Minibinder design against a DUF1176 domain-containing protein

The starting design is an 88-residue helical minibinder set against a DUF1176 domain-containing protein from Parazoarcus communis.

Target sequence: MLLAACAVTTNAQAWSKSAEEEAQALIGTEYVYLMPRMRIVPGLSCTHEGGERVRRDHHEVSDDHSIVFANCQGHYVVLLTEIVGRVDSSNKLRVLDAVALPPTSYESLDISEDPLQFEYDGYCTLDGYTGTSMIVTLRYGGRTEPGEEIDWQSGLAQAWGYDLDALKIVPIDLKRVVCYVPDEP

Starting binder sequence: MLLRKIAKEVLKKAKRRGFDRNPKVKEFLEKLIEIDDIDDYEDVEEFLEKLAEELVKDYGFDEFDADELQSAMLRTLRRMERRRRRRR

Co-folded model of the target and the binder:
């Protein structure tokens, strides 16, 4: 009588460590992007699920760099990639940097528990500007009114941007970031 | 109505995110807004999960643009579903 409590607690932390290890293993690899959900590297679990070109100040879009949203066994990993060539009509990508996101609960679909979520879809500003690429993790704190602000004191947890001179995913000071409750469609 | 609402939301955000740099993105979204709608969450999700392949194959999209559009639409779908369940 016995053992159940010890068995329950280990999977999430072991999974997070494994995702960070897979993220680091992706750095420096190259692959040809053929379709969504393709496996990036044989032998790793990570699949390419989506992406966008890196946007810098005032909607300047990079022609050479993109952000890839990868899924490594259900854990989200963000990649900074570079176009290094083409194979027919498909880009050949090189992974320049990778960050494993903390576990999120968007899969639960139950926002009443105020889950940690991530935002990279334009509902956040950096230094007052929209359209700059970044990823923010936050809690909405029960806020449901579109346009309500979430800032470093009221719900922001972490933020990352993209340094195209250093070719790195870099932390952003949360005091520079404001996010807003999304409009209901 | 669900797919139409997603298309409207993504089109609304297009200028802030640069989606309209490729005019095919705007044209495709406007077409979805005009079409009678897929309303079931699972049917919409299934449609969207295959969207990037069809955009490249049938509409001549660059893979990054197709992927960006699919990603924006799927995230919008999931956000809308979370809000709907909260209201229940």
């Amino acid at each position: 009588m016995l053992l159940a409590a010890c068995a329950v607690t280990t999977n999430a932390q072991a999974w997070s460590k494994s995702a960070e290890e897979e993220a680091q293993a992706l750095i420096g690899t190259e692959y040809v992007y053929l379709m969504p959900r393709m496996r990036i590297v044989p032998g790793l679990s990570c699949t390419h699920e989506g992406g966008e070109r890196v946007r810098r100040d005032h909607h300047e879009v990079s022609d050479d760099h993109s952000i890839v949203f990868a899924n490594c066994q259900g854990h989200y990993v963000v990649l900074l990639t570079e176009i290094v060539g083409r194979v027919d009509s498909s880009n050949k990508l090189r992974v320049l940097d990778a960050v494993a996101l903390p576990p999120t609960s968007y899969e639960s679909l139950d926002i009443s528990e105020d889950p940690l979520q991530f935002e990279y879809d334009g509902y956040c500003t950096l230094d007052g500007y929209t359209g700059t690429s970044m990823i923010v993790t936050l809690r909405y704190g029960g806020r449901t009114e579109p346009g309500e602000e979430i800032d470093w004191q009221s719900g922001l947890a972490q933020a990352w941007g993209y340094d195209l001179d250093a070719l790195k995913i870099v932390p952003i000071d949360l005091k520079r970031v404001v996010c807003y409750v999304p409009d209901e469609p | 109505m669900l797919l139409r609402k997603i298309a409207k939301e993504v089109l609304k955000k297009a200028k802030r995110r640069g989606f309209d740099r490729n005019p095919k993105v705007k044209e495709f979204l406007e077409k979805l807004i005009e079409i009678d709608d897929i309303d079931d969450y699972e049917d919409v999700e299934e449609f969207l999960e295959k969207l990037a392949e069809e955009l490249v194959k049938d509409y001549g999209f660059d893979e990054f643009d197709a992927d960006e559009l699919q990603s924006a639409m799927l995230r919008t779908l999931r956000r809308m579903e979370r809000r709907r369940r909260r209201r229940r």

The binder's fourth helix lies across the target's strands near H48 to R55 and continues past the loop carrying Y120 to Y123. Its first helix reaches that same loop and the target's tail, D183 to P185. The interface is largely polar and rich in salt bridges. All structures and binding changes here come from computer prediction, with nothing measured in the lab.

Step 1. Under E63L and R85I, both in the binder's fourth helix, the predicted interface is about as strong as before. L63 gives up glutamate's hydrogen bond to target S90 and its contact with Y33, resting against S89 and S90 instead. I85 only grazes target L109, which the arginine lay against. Those contacts appear dispensable, and the starting design remains the running best.

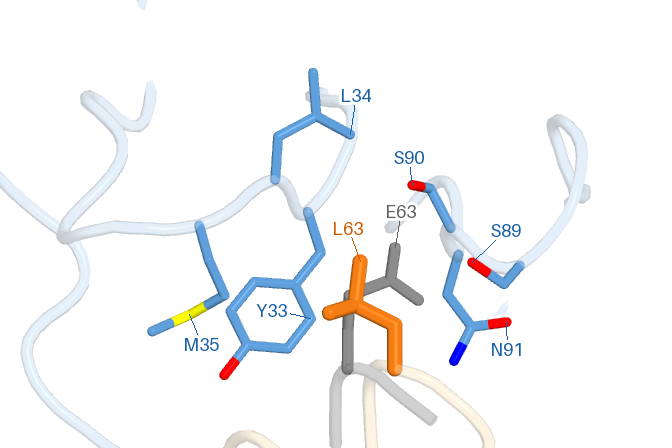
E63L near target Y33, S89 and S90, with the old side chain in gray, the new one in orange and target residues in blue. Here and below, any dashes link polar atoms that lie close in one sampled model; the description keeps to bonds found in a majority of the models.

Step 2. D67M, in the fourth helix, is expected to leave affinity roughly intact. The aspartate hydrogen-bonds to target H48 and the backbone of G51, and sits against Y33 and G50. Methionine keeps only the Y33 contact, while binder R75 picks up target Y106. Nonpolar packing may make up for the lost hydrogen bonds, but the mutation is not kept.

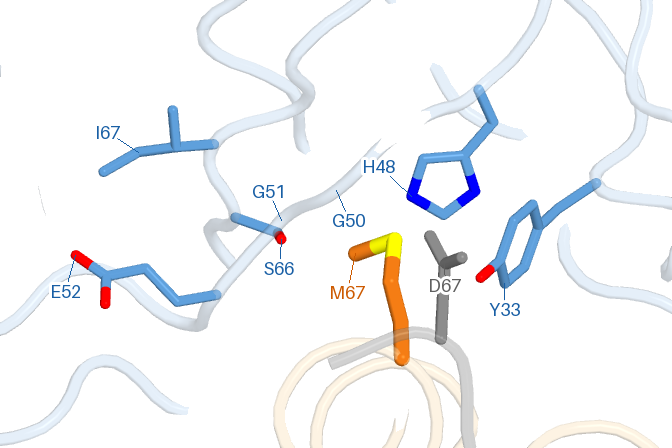
D67M beside target Y33, H48, G50 and G51.

Step 3. With L74A, predicted binding is essentially unaffected. Neither leucine nor alanine at this fourth-helix position makes lasting contact with the target, which probably explains the tolerance. The running best is unchanged.

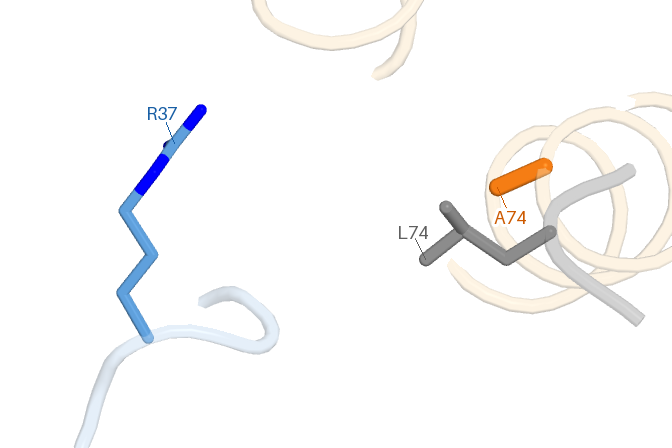
L74A, shown with target R37.

Step 4. D67K counts as a loss for predicted binding. The variant cannot be placed on the target with confidence, so its contacts are unknown. Methionine also gives up the aspartate's hydrogen bonds and is tolerated, so the likelier trouble is a positive charge beside target H48 and Y33. The aspartate stays.

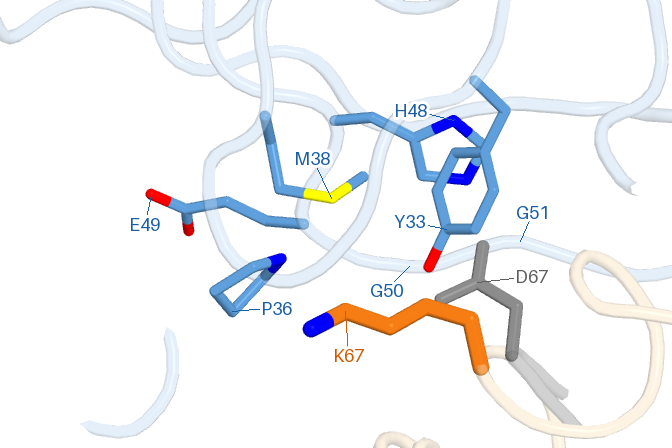
D67K among target Y33, H48, G50 and G51.

Step 5. Here R17H, D62V and S71E together lower predicted binding, and no reliable docking emerges. In the running best, R17 of the first helix forms salt bridges with target E52 and D121, loop residue D62 pairs with target R53, and S71 of the fourth helix brushes target E49 to G51 and Y120. Lost charge pairs or a new acid near target E49 could each hurt, but their effects cannot be separated. All three are dropped.

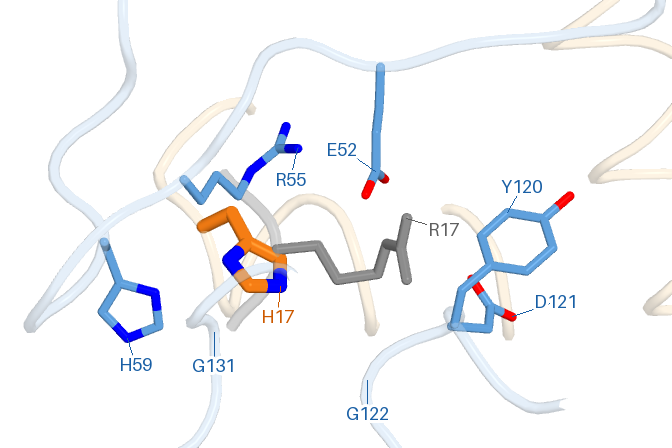
R17H, with the variant laid onto the earlier design's pose, near target E52, R55 and D121.

Step 6. Under K15F, G18P and R85E, the predicted interface becomes weaker and the binder's position uncertain. K15, in the first helix, has no persistent target contact, G18 in the following loop just reaches target R55, and R85 lies against target L109. These sparse contacts do not explain the result. Proline might distort the loop, but it is not tested alone, and the set is discarded.

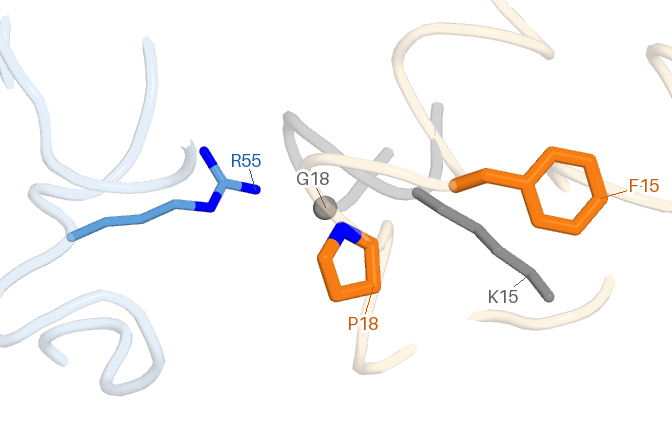
G18P and K15F, shown with target R55.

Step 7. R85V is expected to make little difference to affinity. Valine no longer holds the arginine's contact with target L109. As in step 1, that contact near the end of the fourth helix seems to contribute little. The starting design is still the running best.

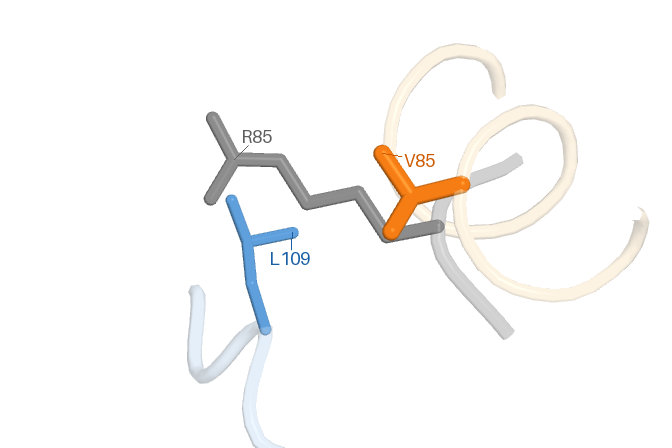
R85V near target L109.

Step 8. With R75E, predicted binding suffers, and the complex has no dependable arrangement. The arginine extends from the fourth helix to lie against target Y120 and D121. Glutamate would bring a negative charge to an already acidic patch, so repulsion is a plausible cause. R75 is retained.

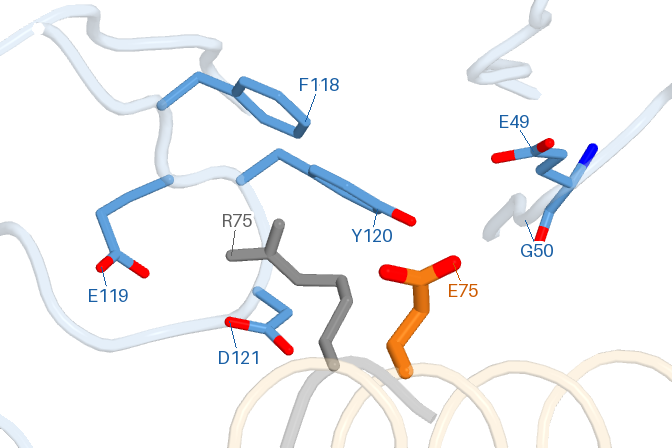
R75E facing target E119, Y120 and D121.

Step 9. The pair D65V and R82I, both in the fourth helix, is a setback for predicted binding and leaves the binding mode unresolved. D65 sits at the edge of contact with target R53, while R82 leans on target I111 and hydrogen-bonds to Q117. Both replacements remove a charge and add a beta-branched side chain, which helices tend to disfavor. Either could be responsible, and neither is kept.

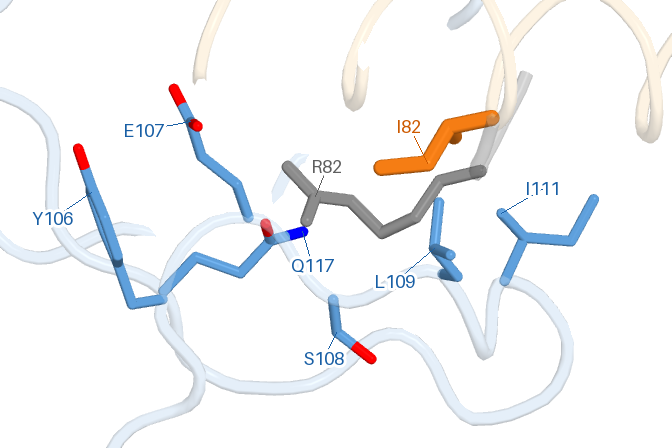
R82I near target L109, I111 and Q117.

Step 10. Here D62W lowers predicted binding, with no trustworthy placement of the binder. The aspartate, in the loop just before the fourth helix, forms a salt bridge with target R53. Tryptophan cannot supply that charge, and its bulk may add to the problem. The mutation is rejected.

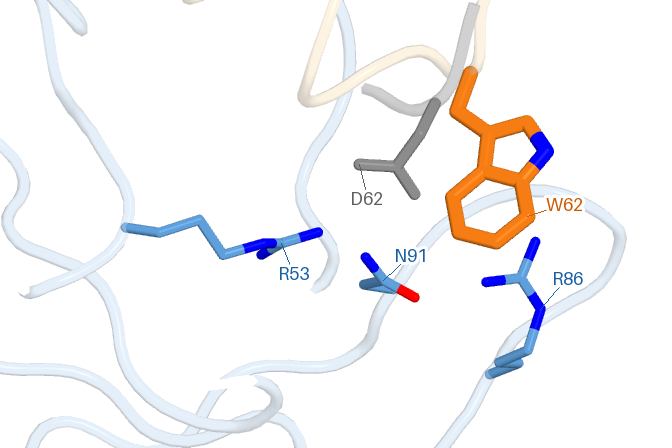
D62W near target R53, R86 and N91.

Step 11. Under R17K and E49D, the predicted interface becomes much stronger. K17 keeps the salt bridge to target E52 and the backbone hydrogen bond to R55. It trades the D121 salt bridge for a hydrogen bond to the backbone of target Y120, and its charge no longer crowds R55. In the third helix, binder E49 hardly reaches target R37, whereas the shorter D49 forms a salt bridge with it. Binder R16 also gains hydrogen bonds to target D121 and T130, though R79 and R82 lose some contacts. Both mutations preserve charge, suggesting that better geometry is what helps, but neither can be credited alone. This becomes the running best.

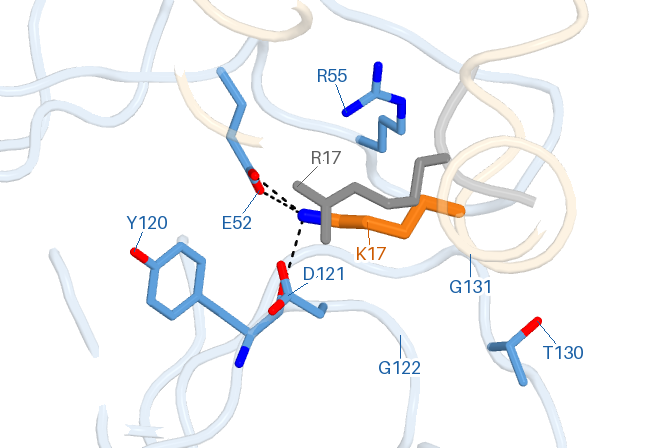
R17K among target E52, R55, Y120 and D121.

Step 12. F64L, near the start of the fourth helix, is expected to raise affinity. Phenylalanine nestles against target R53, S66, I83 and L93, and leucine keeps only R53 and I83. Since contacts are lost here and elsewhere, they do not account for the gain, though the smaller side chain may fit more comfortably. F64L joins the running best.

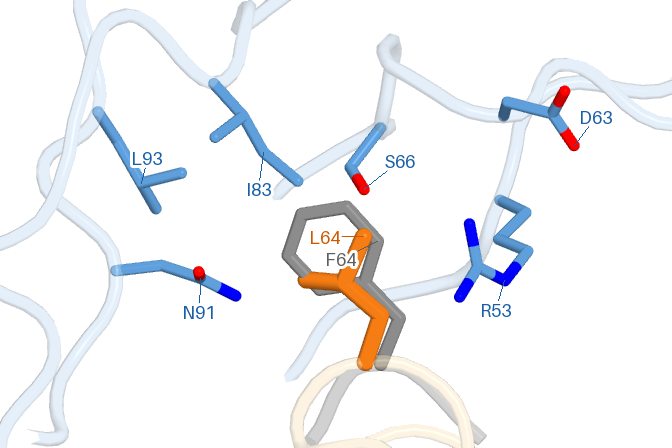
F64L beside target R53, S66, I83 and L93.

Step 13. With R21K, E63Q and R78K, predicted binding improves. Loop residue K21 hydrogen-bonds to target H59, which the arginine merely rested on. Q63 keeps the hydrogen bonds that E63 by now makes to target N91 and adds one to the backbone of Y33, fitting an amide's ability to donate as well as accept. In the fourth helix, R78 sits close to the like charge of target R37, while K78 stays clear. Elsewhere, binder F19 settles on target R55 and L64 reaches S66, although K17 again approaches R55's charge. Any of the three mutations could contribute, and all are carried forward.

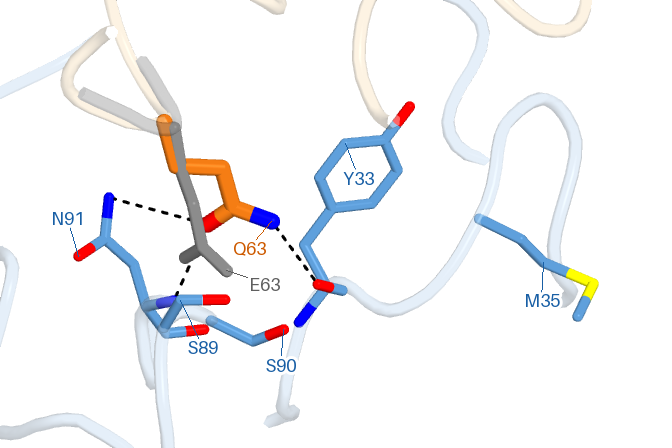
E63Q beside target Y33, S90 and N91.

Step 14. D65S is a heavy loss for predicted binding. In the running best, D65 now forms a salt bridge with target R53, which the short, neutral serine scarcely reaches. Binder R16 also loses its hydrogen bond to target H59, and R82 its contact with L109. The charge pair with R53 appears to be an anchor, and D65 stays.

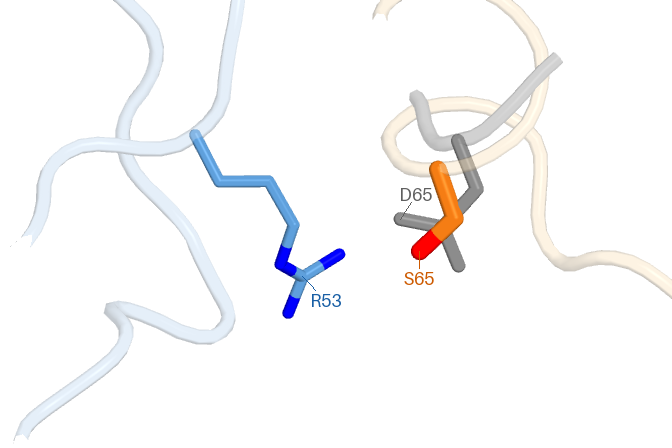
D65S next to target R53.

Step 15. Here D62G lowers predicted binding. Glycine loses the salt bridge to target R53, and the one between binder D49 and target R37 disappears too. Since both tiny glycine and bulky tryptophan fare worse than aspartate, the missing charge is the simplest shared explanation. The running best is unchanged.

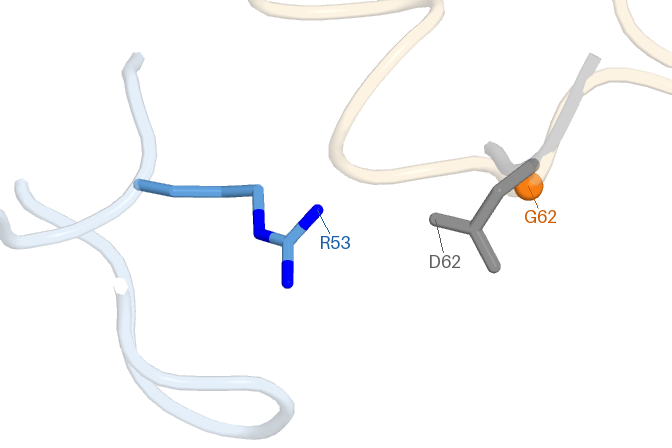
D62G next to target R53.

The best design overall comes from step 13 and carries R17K, R21K, E49D, E63Q, F64L and R78K. It is predicted to bind far better than the starting design, with a confidently modelled interface.

Final binder sequence: MLLRKIAKEVLKKAKRKGFDKNPKVKEFLEKLIEIDDIDDYEDVEEFLDKLAEELVKDYGFDQLDADELQSAMLRTLKRMERRRRRRR

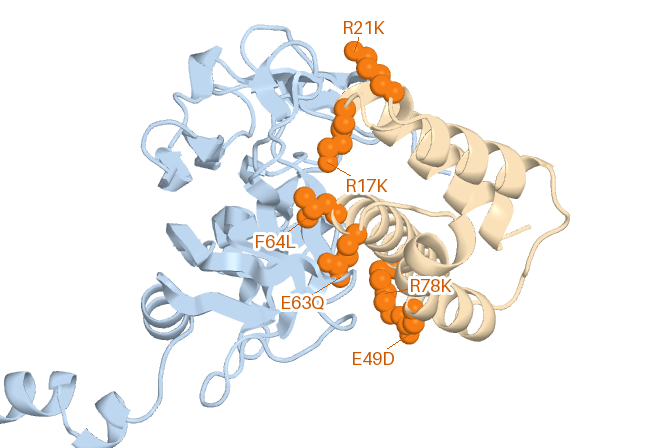
The final complex, with the target in pale blue, the binder in pale orange and side chains that differ from the start as orange spheres.

The predictions favor a binder that matches this target's charges patch by patch. The clearest requirement is at target R53, which is best met by aspartates at binder positions 62 and 65. The acidic patch around target E52 and D121 favors positive partners, supplied by binder K17 and R75, with K13 and R79 also pairing with D121. Leucine is preferred over phenylalanine at binder 64, against target R53 and I83. K17 with D49, which pairs with target R37, is favored as a set, as are the hydrogen-bonding K21 and Q63 with K78.

Binder position 67 accepts aspartate or methionine, position 74 tolerates alanine, and position 85 tolerates small branched side chains. The predictions argue against removing the acid at 62 or 65, putting lysine at 67, or reversing the charge at 75. Every modelled gain here comes from conservative replacements that adjust a side chain's size or hydrogen bonding.